The target was a DUF2218 domain-containing protein from Gammaproteobacteria.

Target sequence: MIATTTVKTATPSKYINRLCKHFAHKVTVQYDDNQGEVIFNVGKGLIAKMADGLIMTAEADTQENLATVIEIMDRHFVRVAWQEELTLSWTKPSV

Starting minibinder: MSAETIKSILDTAIQILKKILRRLRRERAKGKGGNKKKLSKAISIVKYLIEKLYKLLDKYENV

In silico complex, binder last:
Amino acid sequence: MIATTTVKTATPSKYINRLCKHFAHKVTVQYDDNQGEVIFNVGKGLIAKMADGLIMTAEADTQENLATVIEIMDRHFVRVAWQEELTLSWTKPSV
Amino acid sequence: MSAETIKSILDTAIQILKKILRRLRRERAKGKGGNKKKLSKAISIVKYLIEKLYKLLDKYENV
Repeated sequence: MIATTTVKTATPSKYINRLCKHFAHKVTVQYDDNQGEVIFNVGKGLIAKMADGLIMTAEADTQENLATVIEIMDRHFVRVAWQEELTLSWTKPSV
Repeated sequence: MSAETIKSILDTAIQILKKILRRLRRERAKGKGGNKKKLSKAISIVKYLIEKLYKLLDKYENV
């Protein structure tokens, strides 16, 4: 089960590094300037550069775990990018 | 003091500072040249405090 959100930003690498650096103190993370993968107990989060900014992906095996990964990714991204004053819209693929 | 109480206090302080920041930005957009300089300094101070409080909030969270 997955959900995604996209963010328009001129500085995607800044946010990838800030978000992943925060998570690396607490959980397993691999990242560079272009992408990051964060392994949670209940699923995983992905963040990657795209043409006009970045995309974040939440992955989990249940709806409850997916909602937890979404909440964690949303809360922390909004904090690292607080000056952008974002409200993120997470989209699940149609089944 | 519990971690949950500290997080609540920090979240509240951050929201108050964000409201103050929005008000300062509105006043600067309306303002005259002299006030614009003082408002810009106040805006920089408030932004700095918000950044510091977010860093502190991270210390009280598991993820």

Every structure and outcome here reflects how a prediction model saw the interface, and none was measured in a lab.

The first trial made three swaps near the binder's C-terminus: Asp58 to Glu, Glu61 to Ser and Asn62 to Ile. The starting design, its parent, could not be placed reliably on the target, so the old residues had no assignable contacts. Compared with the parent, the variant was predicted to bind more loosely. It had no dependable placement either, leaving the loss unexplained.

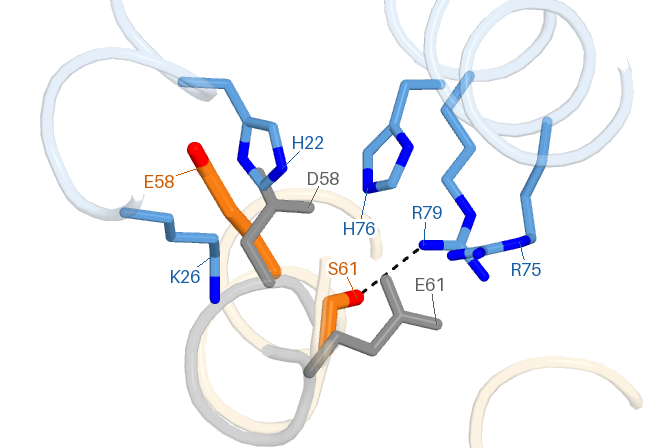
Binder swaps Glu61 to Ser and Asp58 to Glu, with old side chains in gray, new ones in orange, and target His22, Lys26, Arg75, His76 and Arg79 in blue. Only one of the repeated predictions is pictured each time, with dashes for its possible hydrogen bonds; a bond that most other predictions lack is treated as absent in the text.

The second trial changed Lys47 to Ala in the binder's second helix, again with no known contacts to go on. The computed effect on binding was negligible. The complex stayed uncertain, so this said little about the position, and the starting design remained the parent.

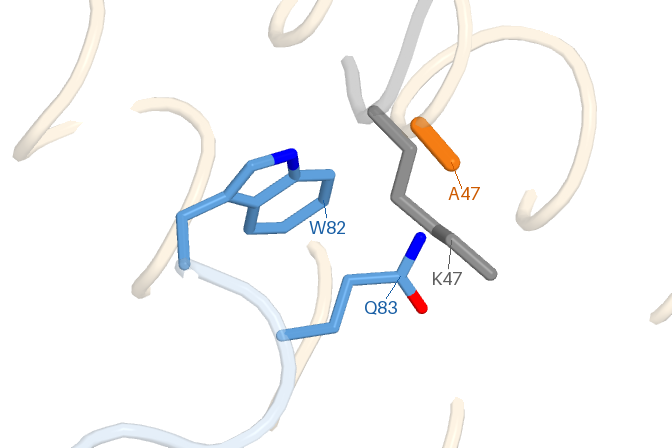
Binder Lys47 to Ala, with target Trp82 and Gln83.

Trial 3 took Asn62 to Pro in the binder's C-terminal loop, where the asparagine had no established partner. According to the prediction, this variant bound better, and it became the parent. The binder now had a defined position, although Pro62 only grazed target Lys26. Proline restricts the backbone, so it may have helped by steadying the tail for its neighbors.

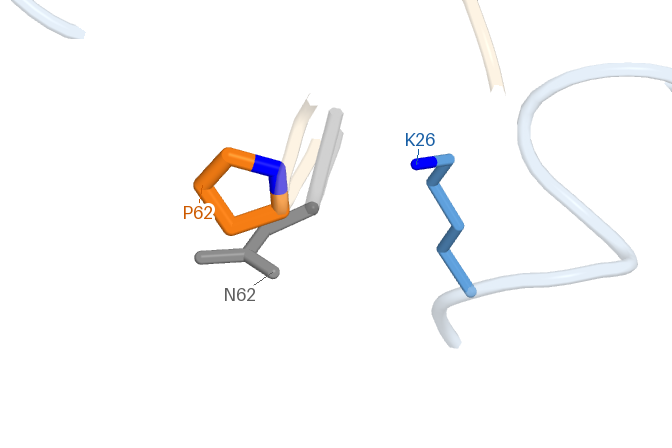
Binder Asn62 to Pro, with target Lys26.

Trial 4 changed Asp58 to Ser near the end of the second helix. The aspartate had rested against target His22 and hydrogen-bonded to it, with a backbone hydrogen bond to target Lys26 as well. The swap produced tighter predicted binding and was carried forward. Ser58 kept only the Lys26 bond, while binder Arg25 gained a hydrogen bond to target Gln83. A smaller, uncharged residue perhaps let the whole binder settle more comfortably.

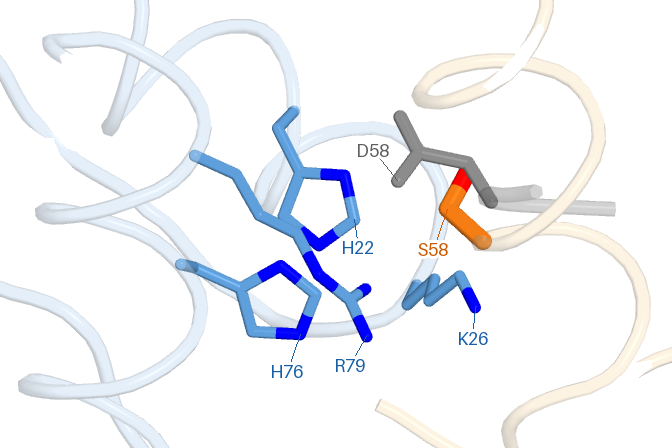
Binder Asp58 to Ser, with target His22, Lys26, His76 and Arg79.

In trial 5 the swap was Tyr54 to Pro, at a second-helix position whose ring lay against target Arg79 and Trp82. The modelled effect was strongly unfavorable, and the binder no longer docked convincingly. Proline removed the aromatic surface and, having no backbone amide hydrogen, probably disrupted the helix too.

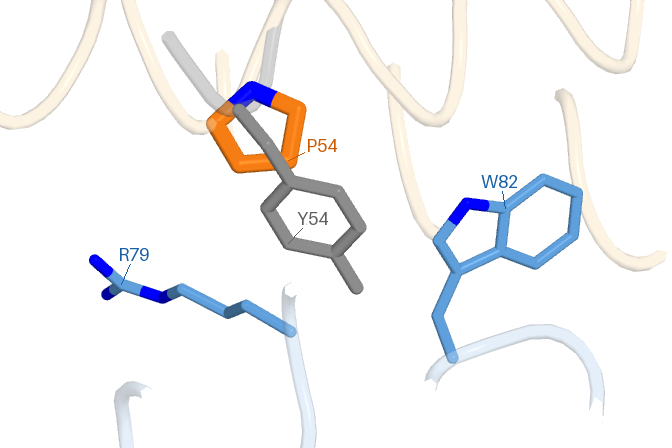
Binder Tyr54 to Pro, laid onto the parent's pose, with target Arg79 and Trp82.

Trial 6 combined Lys47 to Ser, Ser58 to Lys and Glu61 to Asp. Lys47 had brushed target Trp82 and Gln83, the other two had backbone hydrogen bonds to target Lys26, and Glu61 also formed salt bridges with target Arg75 and Arg79. The variant was predicted to bind far worse than the parent, with no trustworthy arrangement. A lysine near those arginines could have been repelled, and aspartate might have fallen short of them, but the three effects could not be separated.

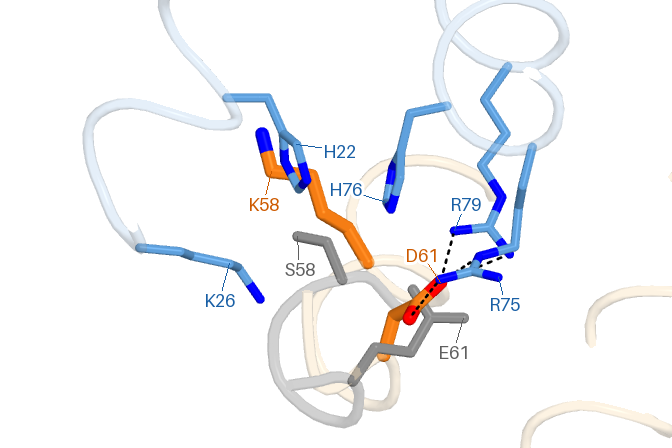
Binder Glu61 to Asp and Ser58 to Lys, with target His22, Lys26, Arg75, His76 and Arg79.

Trial 7 shortened Glu51 to Asp in the second helix, where the glutamate had leaned on target Trp82. Predicted binding tightened, and this became the parent. Asp51 made a hydrogen bond to Trp82, presumably because the shorter side chain held its carboxylate where the indole NH could reach it. Elsewhere, binder Ser58 gained hydrogen bonds to target His76 and Arg79, and binder Glu61 settled against target Arg75, although binder Arg25 lost its bond to target Gln83.

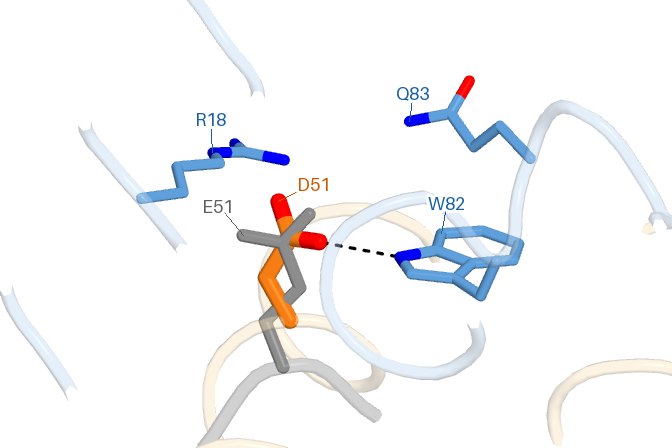
Binder Glu51 to Asp, with target Arg18, Trp82 and Gln83.

Trial 8 changed Met1 to Leu at the binder's N-terminus, which had no persistent contact with the target. The swap had essentially no computed effect and was not kept. Leucine found no partner either, as one might expect for a conservative change outside the interface.

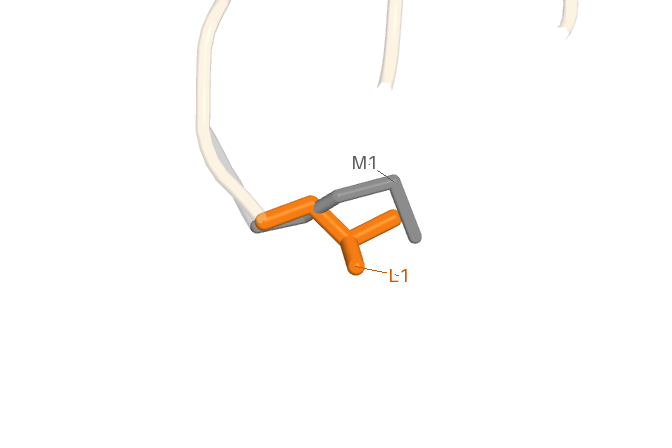
Binder Met1 to Leu, with no target residue near enough to draw.

Trial 9 brought together Leu21 to Phe, Tyr54 to Phe and Leu57 to Pro. Leu21, in the first helix, had touched target Trp82, Leu57 in the second had touched target Arg79, and Tyr54 had touched both. The model had this variant binding far worse than the parent and could not settle on a complex. A proline within the helix was the obvious suspect, though extra bulk at 21 or the missing hydroxyl at 54 could also have contributed.

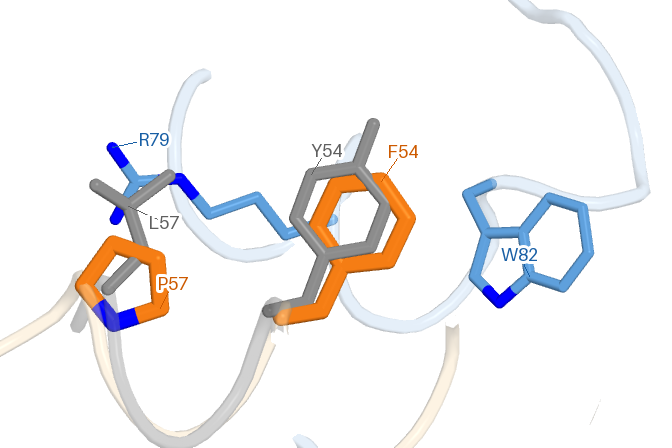
Binder Tyr54 to Phe and Leu57 to Pro, laid onto the parent's pose, with target Arg79 and Trp82.

Trial 10 changed Lys47 to Asn, in a parent where the lysine lay against target Trp82. The result was looser predicted binding. Asn47 still met the tryptophan, but binder Ser58 lost its hydrogen bond to target His76. Asparagine is a poorer helix former than lysine, so a small disturbance may have travelled along the helix.

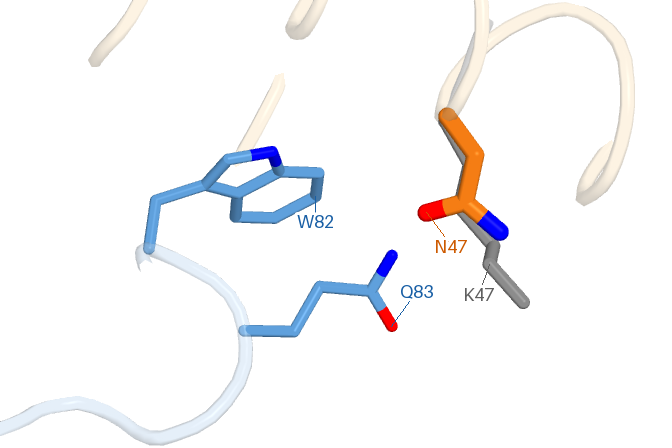
Binder Lys47 to Asn, with target Trp82 and Gln83.

Trial 11 made the swap Glu61 to Gln. This loop glutamate had paired with target Arg75 and Arg79, lying along the former, and had a backbone hydrogen bond to target Lys26. In the prediction the change was highly unfavorable, and the binder lost its defined placement. Glutamine has nearly the same shape without the charge, which suggested that the salt bridges anchored the tail.

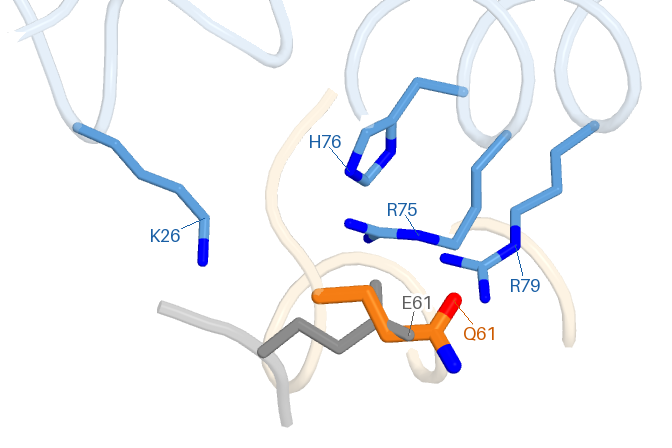
Binder Glu61 to Gln, laid onto the parent's pose, with target Lys26, Arg75, His76 and Arg79.

Trial 12 took Ile50 to Gly, at another second-helix position in contact with target Trp82. The variant was computed to bind far worse than the parent, and no reliable complex emerged. Glycine offers the indole no side chain and makes a helix more flexible, and either could have accounted for the loss.

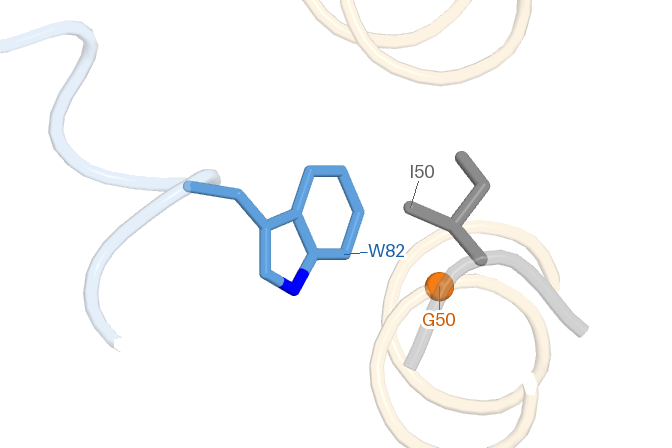
Binder Ile50 to Gly, with target Trp82.

Trial 13 made three swaps in the second helix: Lys47 to Ala, Tyr48 to Lys and Lys59 to Ser. Lys47 had rested on target Trp82, Tyr48 had no regular partner, and Lys59 had only skimmed target Lys26. Together they gave tighter modelled binding, and all three passed into the parent. Contacts at those positions were much as before, but binder Arg25 regained its hydrogen bond to target Gln83, while binder Ser58 lost its backbone bond to Lys26. Alanine may have firmed up the helix, but it had made no difference alone in the poorly placed starting design, and no single swap could be credited.

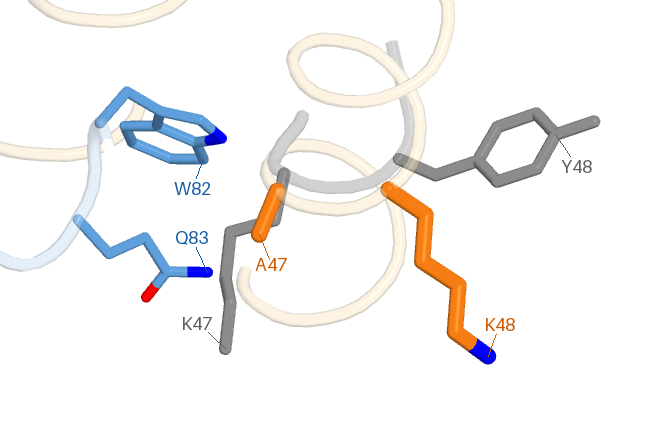
Binder Lys47 to Ala and Tyr48 to Lys, with target Trp82 and Gln83.

Trial 14 changed Ser58 to Asn, replacing a residue hydrogen-bonded to target His76 and Arg79. The predicted effect was very unfavorable. Asn58 kept the Arg79 bond, pressed against target His22 and His76 and recovered the backbone bond to target Lys26, but no longer hydrogen-bonded to His76. Since serine had also beaten aspartate, the site seemed to prefer a small hydroxyl side chain to a larger one that touched more.

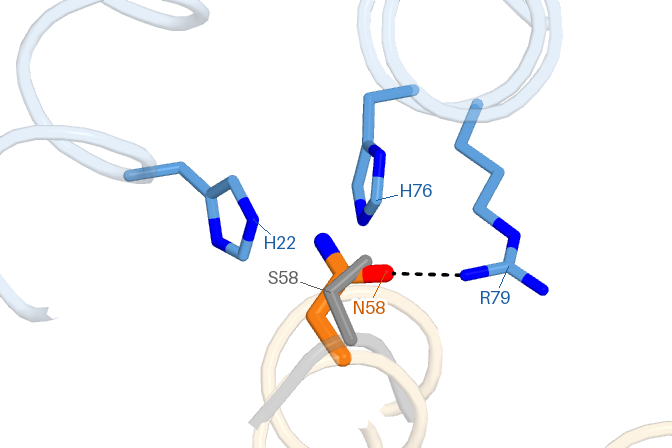
Binder Ser58 to Asn, with target His22, His76 and Arg79.

Trial 15 swapped Arg25 to His in the first helix, where the arginine had hydrogen-bonded to target Gln83. According to the model, the variant bound far worse than the parent. His25 made no lasting contact, probably because it was too short to span the gap. The tail also shifted: binder Val63 left target Ile72 and His76 for Phe23 and Lys26, and binder Ser58 regained its backbone bond to that lysine.

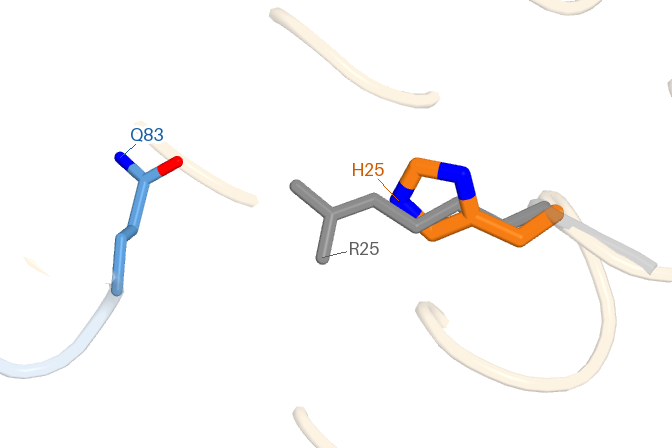
Binder Arg25 to His, with target Gln83.

Trial 16 changed Tyr54 to Gln, removing the ring that lay against target Arg79 and Trp82. This produced much looser predicted binding, with no credible docking. Glutamine, unlike proline, is comfortable in a helix, so the two results together pointed to a need for the tyrosine side chain itself, most likely its broad aromatic face.

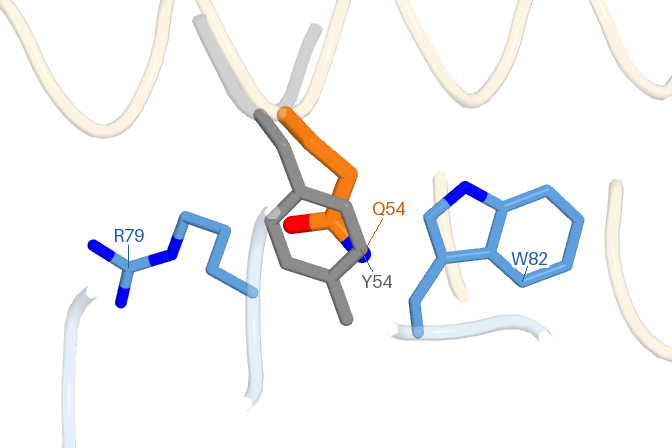
Binder Tyr54 to Gln, with target Arg79 and Trp82.

In trial 17 the swap was Asp51 to Asn. In the current parent, the aspartate had a salt bridge with target Arg18 as well as its hydrogen bond to target Trp82. The computed effect was sharply unfavorable. Asn51 kept the hydrogen bond but lost the salt bridge, and binder Val63 picked up contacts with target Phe23 and Phe40. With size almost unchanged, the missing negative charge was the likeliest cause.

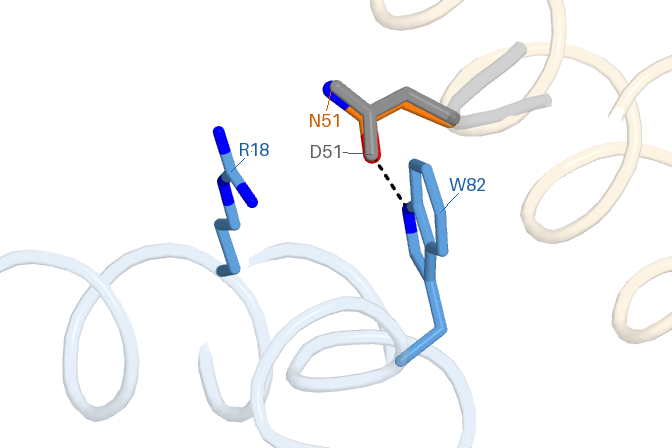
Binder Asp51 to Asn, with target Arg18 and Trp82.

Trial 18 changed Lys18 to Gln, at a first-helix position that lay against target Trp82. The variant was predicted to bind worse than the parent. Gln18 hardly reached the ring, while binder Ser58 recovered its backbone bond to target Lys26. Lysine's long aliphatic stem, and possibly its positive charge, seemed better suited to the indole.

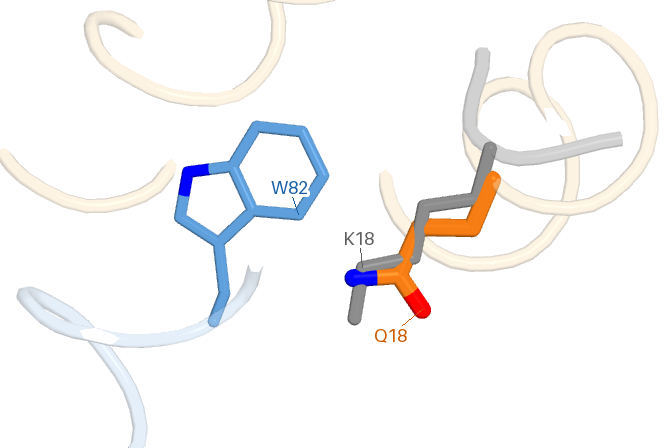
Binder Lys18 to Gln, with target Trp82.

Trial 19 took Pro62 to Thr, where the proline had made only glancing contact with target Lys26. Modelled binding was far looser than the parent's. Thr62 touched Lys26 just as lightly, but neighboring Val63 lost its backbone hydrogen bond to target His76 and moved against target Phe23, Lys26 and Phe40. As with the earlier gain over asparagine, this suggested that proline served to shape the tail.

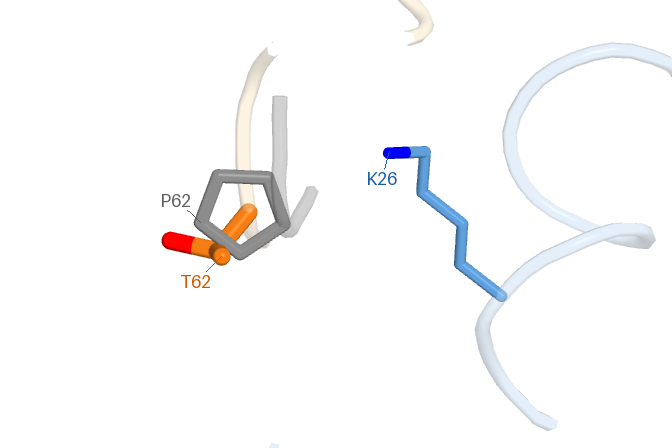
Binder Pro62 to Thr, with target Lys26.

The best design overall came from trial 13 and carried Lys47 to Ala, Tyr48 to Lys, Glu51 to Asp, Asp58 to Ser, Lys59 to Ser and Asn62 to Pro. It was predicted to bind far better than the start, with a confidently modelled interface.

Its sequence: MSAETIKSILDTAIQILKKILRRLRRERAKGKGGNKKKLSKAISIVAKLIDKLYKLLSSYEPV

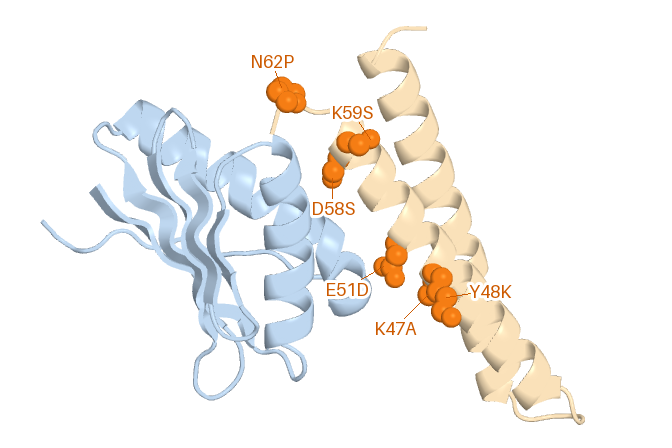
The whole final complex, with the target in pale blue, the binder in pale orange and side chains that differ from the start as orange spheres.

The predictions favored a binder that surrounded target Trp82 from both helices, using Lys18, Leu21, Ala47, Ile50 and Tyr54. That meant a long side chain at 18, hydrophobic bulk at 50, probably a good helix former at 47, and tyrosine at 54, which joined binder Leu57 against target Arg79. They also favored negative charges facing the target's arginines, with binder Asp51 at Arg18 and binder Glu61 at Arg75 and Arg79. A long arginine at binder position 25 reached target Gln83, a small serine at 58 bonded to target His76 and Arg79, and proline at 62 appeared to hold binder Val63 by target His22, Ile72 and His76. The changes to avoid, on these predictions, were neutralizing either acid, enlarging residue 58, shortening residue 18 or 25, giving up the tail proline, and putting proline or glycine into the binding face of the second helix.